Interviewer: What surface does this antibody Fv cover on its target, the alkylmercury lyase from Promicromonosporaceae?

The target sequence is: MKVELLVVDACPNEAPARDVLRRVLDRVGVNVPIATVVIADDDQAQRYGFHGSPSFHVDGQDVFPVPGARPGVACRVYPTSAGLRGVPDDEALAAAVAARAAR

The starting design is: VH: QVQLVQSGAEVKKPGSSVKVSCKASGGTFSSSIYHWVRQAPGQGLEWMGEILPELGYTDYNQRFKGRVTITADESTSTAYMELSSLRSEDTAVYYCARPKDQEHPRVLAIWGQGTLVTVSS VL: DIVMTQTPLSLSVTPGQPASISCRSSQSLLENDVFTDLHWYLQKPGQSPQLLIYEASNRASGVPDRFSGSGSGTDFTLKISRVEAEDVGVYYCMQGLKYPFTFGQGTKLEIK

This is the structural model for those sequences.
Amino acid sequence: MKVELLVVDACPNEAPARDVLRRVLDRVGVNVPIATVVIADDDQAQRYGFHGSPSFHVDGQDVFPVPGARPGVACRVYPTSAGLRGVPDDEALAAAVAARAAR
Amino acid sequence: QVQLVQSGAEVKKPGSSVKVSCKASGGTFSSSIYHWVRQAPGQGLEWMGEILPELGYTDYNQRFKGRVTITADESTSTAYMELSSLRSEDTAVYYCARPKDQEHPRVLAIWGQGTLVTVSS
Amino acid sequence: DIVMTQTPLSLSVTPGQPASISCRSSQSLLENDVFTDLHWYLQKPGQSPQLLIYEASNRASGVPDRFSGSGSGTDFTLKISRVEAEDVGVYYCMQGLKYPFTFGQGTKLEIK
């Protein structure tokens, strides 16, 4: 199981996103390191299927797919219990990661 | 540069509805958040609600939830705010606003020119 | 709702003199122990609001360095080191932490 945190350079949400992802992985019992991938340009964004920072990939797949989203260097927002935020709720990310782990 | 251009001023009667448009150009539309803020004459700013078009996510100030509807049309890069059951105290300038593409979603860096809605009998 | 309280509500300043505007929130604006969701806007006469300071202390693009923001938790300050004629207008603080997002009442700055 490969877990990636994809960000743009100097993303203010990188540290909060890593914290959420680490807590979630511990909760679901997945003891793997988080690989951080810095997306520098639109060509890299295309190659990784990255459509905003931060993104969370498990085995190369975005755990929150958005049909029709265009790859690109941009910010990403997530619906949360406290509204639109730069990182998802722990519960939403845990459900998304667990769904990928059950495959 | 992202620009937001709003529809023109409107005069409405009490009990009617108004729908204000906010056309975006020069940036990403669907992945950004569009906010609506109003300002009654001589008064401060009041946040009304927001939309994230790519997810169809909306949230509203509870003061307006029963009367405000925010929508988006990706094909025209246009956000809309509709306010129903208009009252005289709804006379205000209505602004749309959004962050820059690489900024925090709640930082309102880009504003439309405003749309005056006058409600009078 | 988070209540944002600005003081003073109006300010009359001689050109070249400093100005200071206070904003206090009814609860802490710290998000994720990292971000302060407090932002400052200027609305010049007849114009839309414009962003001045974001996240308490960061100047927006194109904002002169005579503007500075400071504070944390619940107490925030906007300072203008030397007021110029173009600085006239109404200054608003805004919190972006909790729905509904709320603004202070505004501080009107005038030139003497």

Designer: It covers a patch made mostly of loops. The heavy chain lies over the target's Val66, Cys75, Val77, Pro79 and Leu84, the light chain reaches its Pro12, Asn13 and Pro16, and both meet at its Arg85. Every structure and outcome here comes from computation, with no experimental test behind it. Numbering runs sequentially along each chain, without an antibody scheme.

Interviewer: How does light-chain Glu31Tyr fare?

Designer: It comes out ahead in the prediction and becomes the running best. The glutamate forms a salt bridge with target Arg85, whereas tyrosine only rests against it. Light-chain Asp37 takes over the bridge, and heavy-chain Arg106 gains a hydrogen bond to the backbone of target Ala82. The benefit may come from this whole rearrangement.

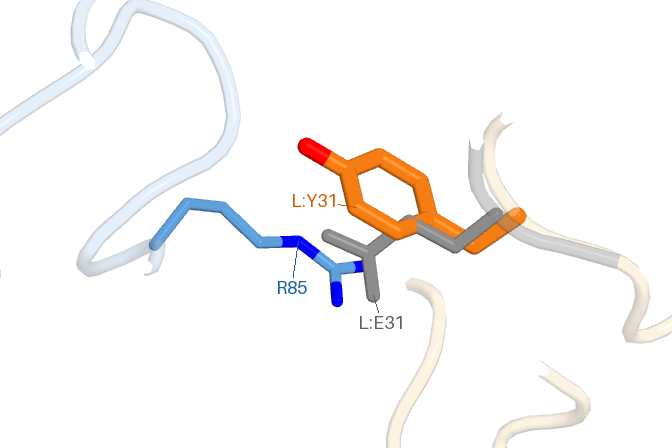
Light-chain Glu31Tyr beside target Arg85, with the old side chain gray, the new one orange and the target blue. Only one of the repeated predictions is pictured each time, with dashes for its possible hydrogen bonds; the text counts only contacts that most of the models share.

Interviewer: What about heavy-chain Glu103Arg?

Designer: The modelled interaction gets stronger, so the mutation is kept. Both side chains lie against target Pro12 and Cys75, but arginine adds a hydrogen bond to the backbone of target Ala10. Its reach and its ability to donate hydrogen bonds probably suit this loop.

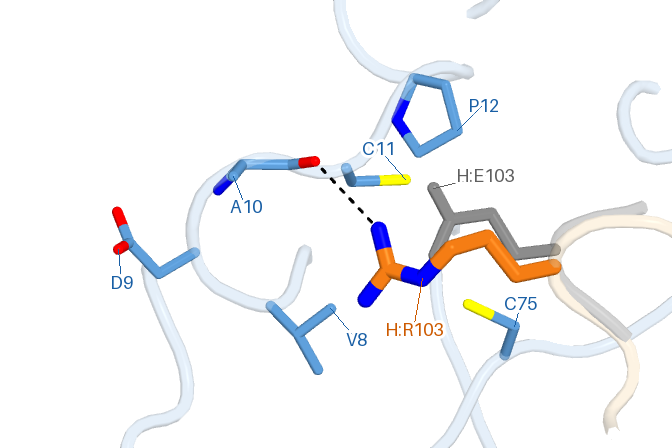
Heavy-chain Glu103Arg with target Val8 through Pro12 and Cys75.

Interviewer: And heavy-chain Glu50Asp together with heavy-chain Arg106Gln?

Designer: That variant falls far behind the running best in the prediction. Either acid at heavy-chain position 50 only grazes target Leu84. The glutamine keeps arginine's hydrogen bond to the target Leu84 backbone but loses the one to Ala82, and packing shifts elsewhere. This pair alone cannot tell us which mutation is responsible.

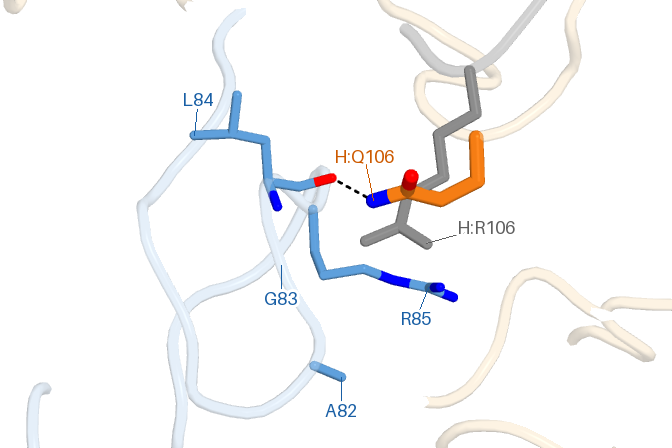
Heavy-chain Arg106Gln with target Ala82 through Arg85.

Interviewer: What happens with heavy-chain Gln102Trp?

Designer: It is computed to be highly unfavorable. The glutamine fits against target Cys75, Arg76 and Val77, while the tryptophan variant cannot be placed reliably on the target. The double ring may be too large, though there are no new contacts to confirm that.

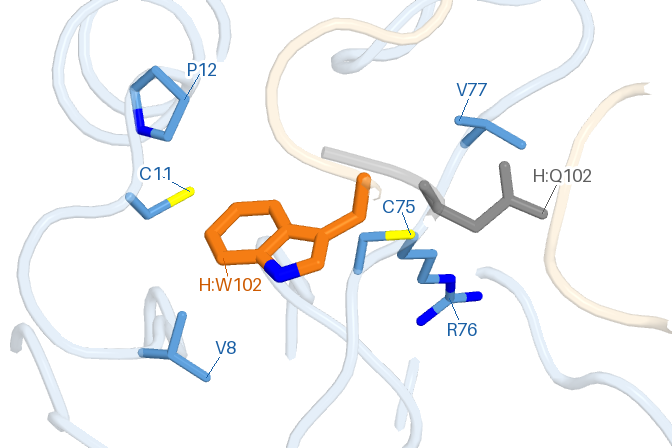
Heavy-chain Gln102Trp with target residues including Cys75, Arg76 and Val77.

Interviewer: How about heavy-chain Arg106Gln by itself?

Designer: It badly underperforms in silico, even without a second mutation. Glutamine still bonds to the backbone of target Leu84, but gives up the bond to Ala82 and the packing against Arg85. Arginine's ability to span this loop's backbone seems to outweigh the cost of sitting near another positive charge.

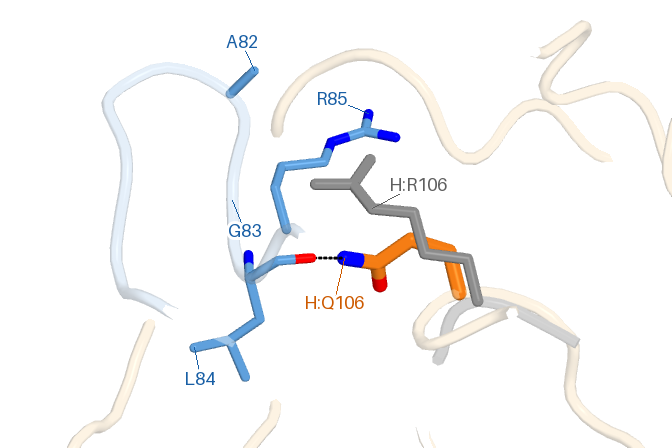
Heavy-chain Arg106Gln beside target Ala82, Gly83, Leu84 and Arg85.

Interviewer: What does light-chain Tyr31Asp do?

Designer: The modelled interaction gets weaker, and tyrosine stays. Aspartate makes its own salt bridge with target Arg85, but the bridge from light-chain Asp37 disappears, as does the bond from heavy-chain Arg106 to target Ala82. That resembles the starting arrangement, suggesting that an acid here competes with a better set of contacts.

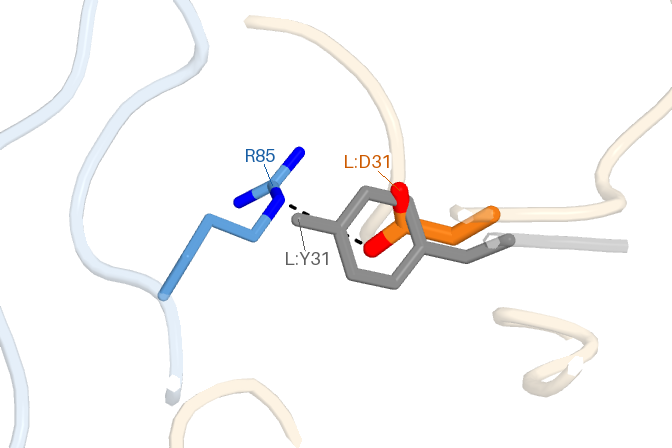
Light-chain Tyr31Asp with target Arg85.

Interviewer: And the heavy-chain pair Tyr57Val and Arg106Tyr?

Designer: Together they are predicted to be very harmful. In the running best, heavy-chain Tyr57 covers target Pro79, Gly83 and Leu84, while heavy-chain Arg106 holds the backbone of the same loop. The variant has no dependable binding geometry, so I cannot divide the damage between them.

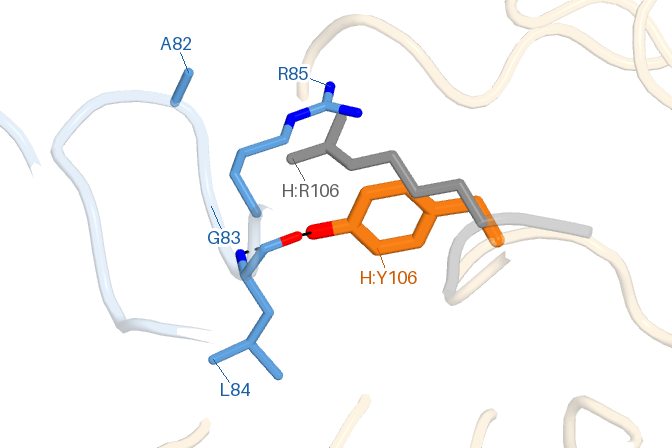
Heavy-chain Arg106Tyr with target Ala82 through Arg85.

Interviewer: Where does heavy-chain Leu55Asp land?

Designer: Far behind in the prediction. Leucine sits against target Val66 and Pro79, and with aspartate the complex has no clear arrangement. A charge is probably costly to bury against these nonpolar side chains, which offer nothing to replace its water.

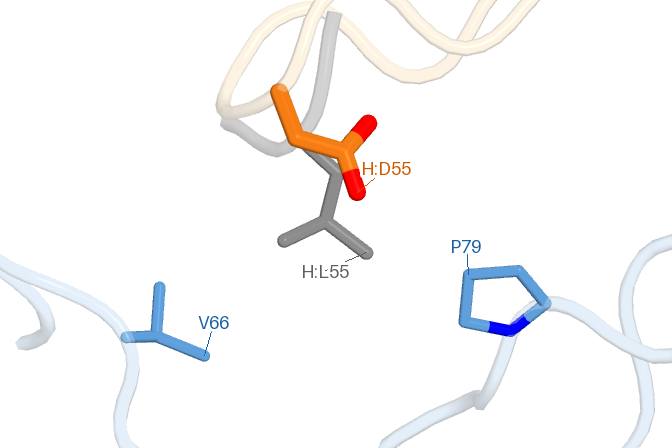
Heavy-chain Leu55Asp, laid onto the earlier design's pose, with target Val66 and Pro79.

Interviewer: What about heavy-chain Tyr57Leu?

Designer: The modelled interaction gets much weaker. Tyrosine spreads across target Pro79, Gly83 and Leu84, whereas the leucine variant's placement is uncertain. I infer that this spot needs more than hydrophobicity, perhaps a broad, flat ring.

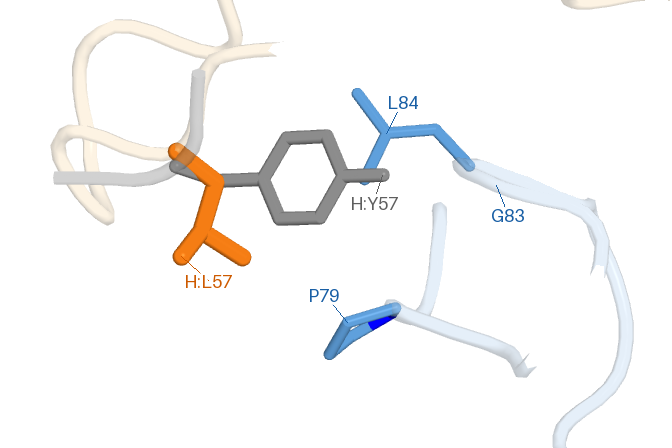
Heavy-chain Tyr57Leu with target Pro79, Gly83 and Leu84.

Interviewer: Suppose heavy-chain Gln102Phe comes with light-chain Tyr99Thr?

Designer: The combination underperforms in silico. Phenylalanine keeps glutamine's contacts with target Cys75, Arg76 and Val77. Threonine, however, only brushes target Ala82 and Gly83, where tyrosine lies on Gly83 and hydrogen bonds to the Leu84 backbone. The clearer loss is on the light chain, but the pair does not isolate it.

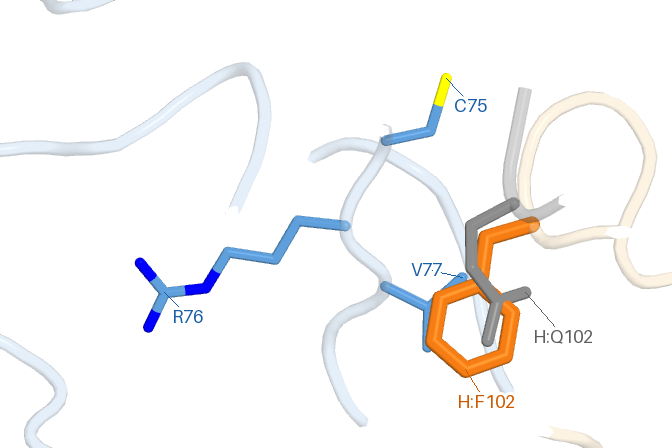
Heavy-chain Gln102Phe with target Cys75, Arg76 and Val77.

Interviewer: How does heavy-chain Leu55Tyr compare?

Designer: It is computed to be unfavorable. Tyrosine preserves leucine's packing against target Val66 and Pro79 and even adds a hydrogen bond to the backbone of target Val77. The contacts don't explain the result, and an extra hydrogen bond evidently guarantees no gain.

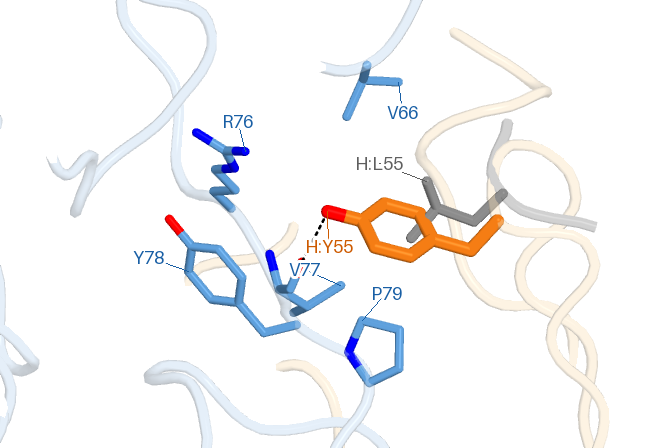
Heavy-chain Leu55Tyr with target Val66 and Arg76 through Pro79.

Interviewer: And heavy-chain Glu50Lys?

Designer: That is predicted to be severely harmful. The glutamate hardly reaches target Leu84, yet with lysine the antibody sits differently, forming a salt bridge to target Asp42. Reversing the charge may upset the antibody's own loops, so a residue with little direct contact can still matter.

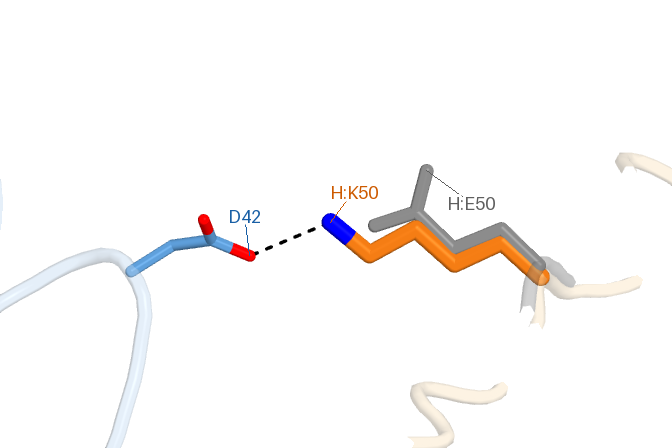
Heavy-chain Glu50Lys with target Asp42, the old binder laid onto the new pose.

Interviewer: What comes of light-chain Tyr31Val?

Designer: It comes out far behind in the prediction. Tyrosine lies along target Arg85, and the valine variant yields no trustworthy complex. Simply avoiding an acid here is apparently not enough; a short, branched side chain may lack the ring's reach and surface.

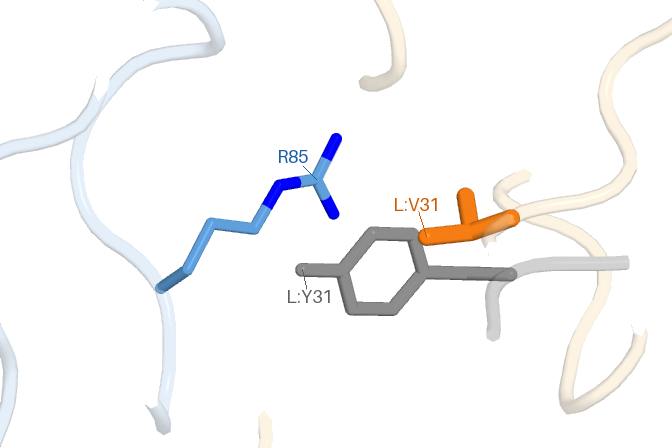
Light-chain Tyr31Val with target Arg85.

Interviewer: What about heavy-chain Ile33Phe?

Designer: It underperforms in silico by a wide margin. Isoleucine nestles against target Val77 and Leu84, while phenylalanine leaves the docking unresolved. Both are hydrophobic, so size or shape is the likelier problem.

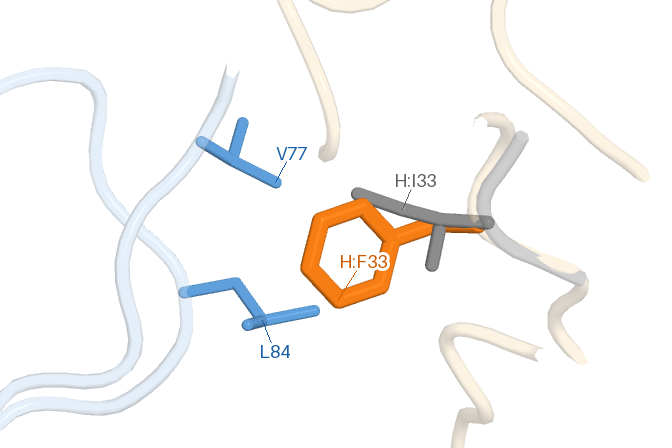
Heavy-chain Ile33Phe, laid onto the earlier design's pose, with target Val77 and Leu84.

Interviewer: How does light-chain Tyr99Thr do alone?

Designer: It is predicted to be harmful. Threonine again loses the hydrogen bond to the target Leu84 backbone and most of the contact with Gly83. Heavy-chain packing also thins, although heavy-chain Gln102 gains a bond to the target Val77 backbone. This mutation could therefore account for the earlier pair's setback, leaving the effect of heavy-chain Gln102Phe unsettled.

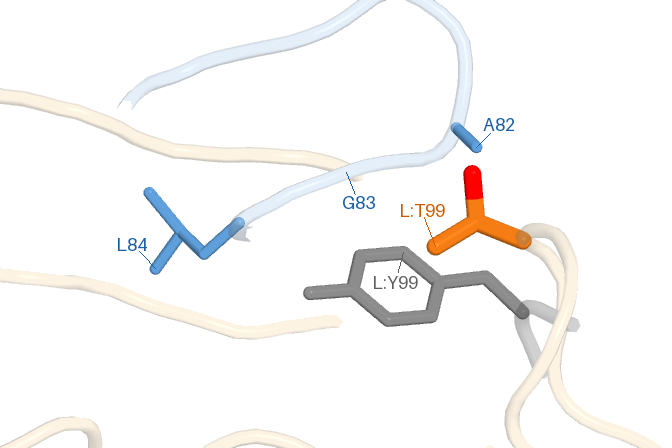
Light-chain Tyr99Thr with target Ala82, Gly83 and Leu84.

Interviewer: And the light-chain pair Asp37Glu and Leu97Tyr?

Designer: This variant outperforms the running best in silico, and both mutations carry forward. Before and after, light-chain position 37 forms a salt bridge with target Arg85, and position 97 hydrogen bonds to it through the antibody's backbone. The longer acid might improve the geometry, but the unchanged contacts don't explain the gain, and neither mutation can take sole credit.

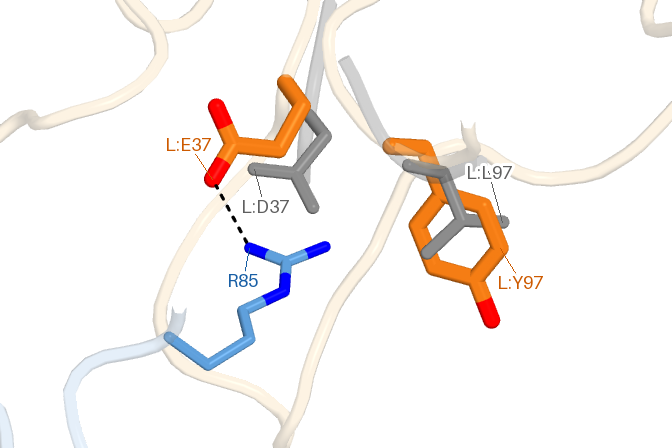
Light-chain Asp37Glu and Leu97Tyr with target Arg85.

Interviewer: What does heavy-chain Gln102Leu do?

Designer: It is computed to be favorable and joins the running best. Leucine meets target Cys75, Arg76 and Val77 just as glutamine does, although heavy-chain Tyr57 loses touch with target Gly83. A nonpolar side chain of similar size is plausibly easier to bury here, without tryptophan's bulk.

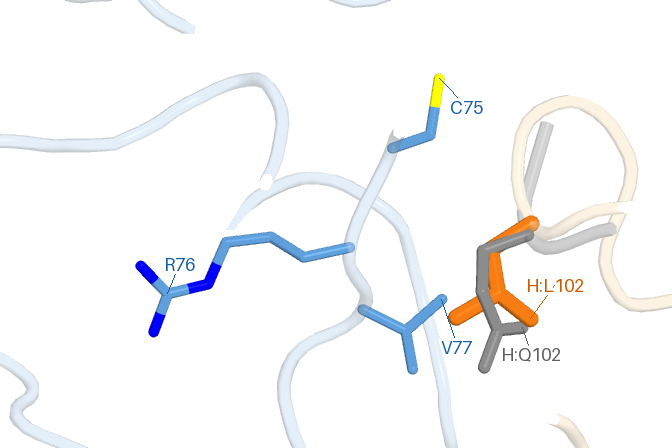
Heavy-chain Gln102Leu with target Cys75, Arg76 and Val77.

Interviewer: How about heavy-chain Ser32Thr with heavy-chain Leu102Pro?

Designer: The modelled interaction gets far weaker, so neither is kept. Heavy-chain position 32 has no consistent target contact in either form. Proline only skims target Cys75 and Val77, where leucine fits closely, and other contacts with target Val66, Val77 and Pro12 fall away. Its constrained backbone may distort the antibody loop, though a contribution from threonine cannot be excluded.

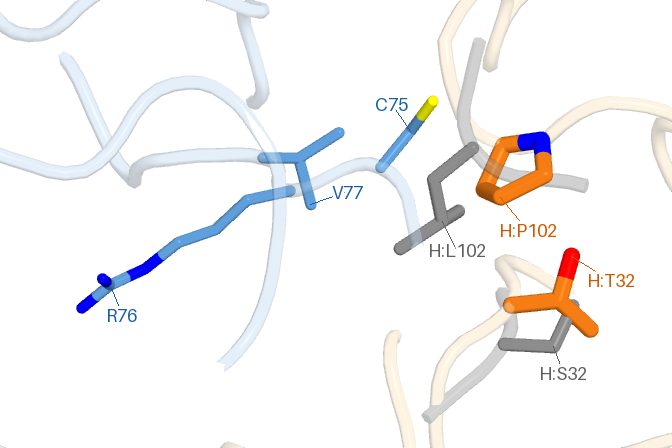
Heavy-chain Leu102Pro and Ser32Thr with target Cys75, Arg76 and Val77.

Interviewer: Which design is best overall?

Designer: The one combining heavy-chain Glu103Arg and Gln102Leu with light-chain Glu31Tyr, Asp37Glu and Leu97Tyr. It comes out far ahead of the start in the prediction, and its interface is modelled with confidence.

Its sequence is: VH: QVQLVQSGAEVKKPGSSVKVSCKASGGTFSSSIYHWVRQAPGQGLEWMGEILPELGYTDYNQRFKGRVTITADESTSTAYMELSSLRSEDTAVYYCARPKDLRHPRVLAIWGQGTLVTVSS VL: DIVMTQTPLSLSVTPGQPASISCRSSQSLLYNDVFTELHWYLQKPGQSPQLLIYEASNRASGVPDRFSGSGSGTDFTLKISRVEAEDVGVYYCMQGYKYPFTFGQGTKLEIK

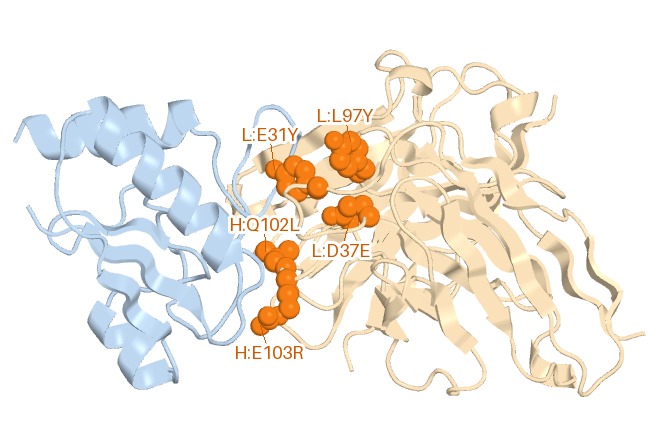
The whole final complex, with the target pale blue, the binder pale orange and side chains that differ from the start as orange spheres.

Interviewer: So what does this target want from a binder?

Designer: Around target Arg85, the predictions favor tyrosine at light-chain position 31 and a salt bridge from light-chain position 37, best as glutamate paired with light-chain Tyr97. They also favor long side chains that hydrogen bond to the target's backbone: heavy-chain Arg103 to Ala10, heavy-chain Arg106 to Ala82 and Leu84, and light-chain Tyr99 to Leu84. Over the target's largely nonpolar Val66, Cys75, Val77, Pro79 and Leu84, they prefer medium aliphatic side chains at heavy-chain positions 33, 55 and 102, alongside the ring of heavy-chain Tyr57.

They disfavor aromatic bulk at heavy-chain positions 33 and 55, tryptophan and probably proline at 102, an acid at 55, lysine at 50 and glutamine at 106. They also argue against swapping heavy-chain Tyr57 or light-chain Tyr31 and Tyr99 for smaller residues, even when the replacement offers a salt bridge of its own.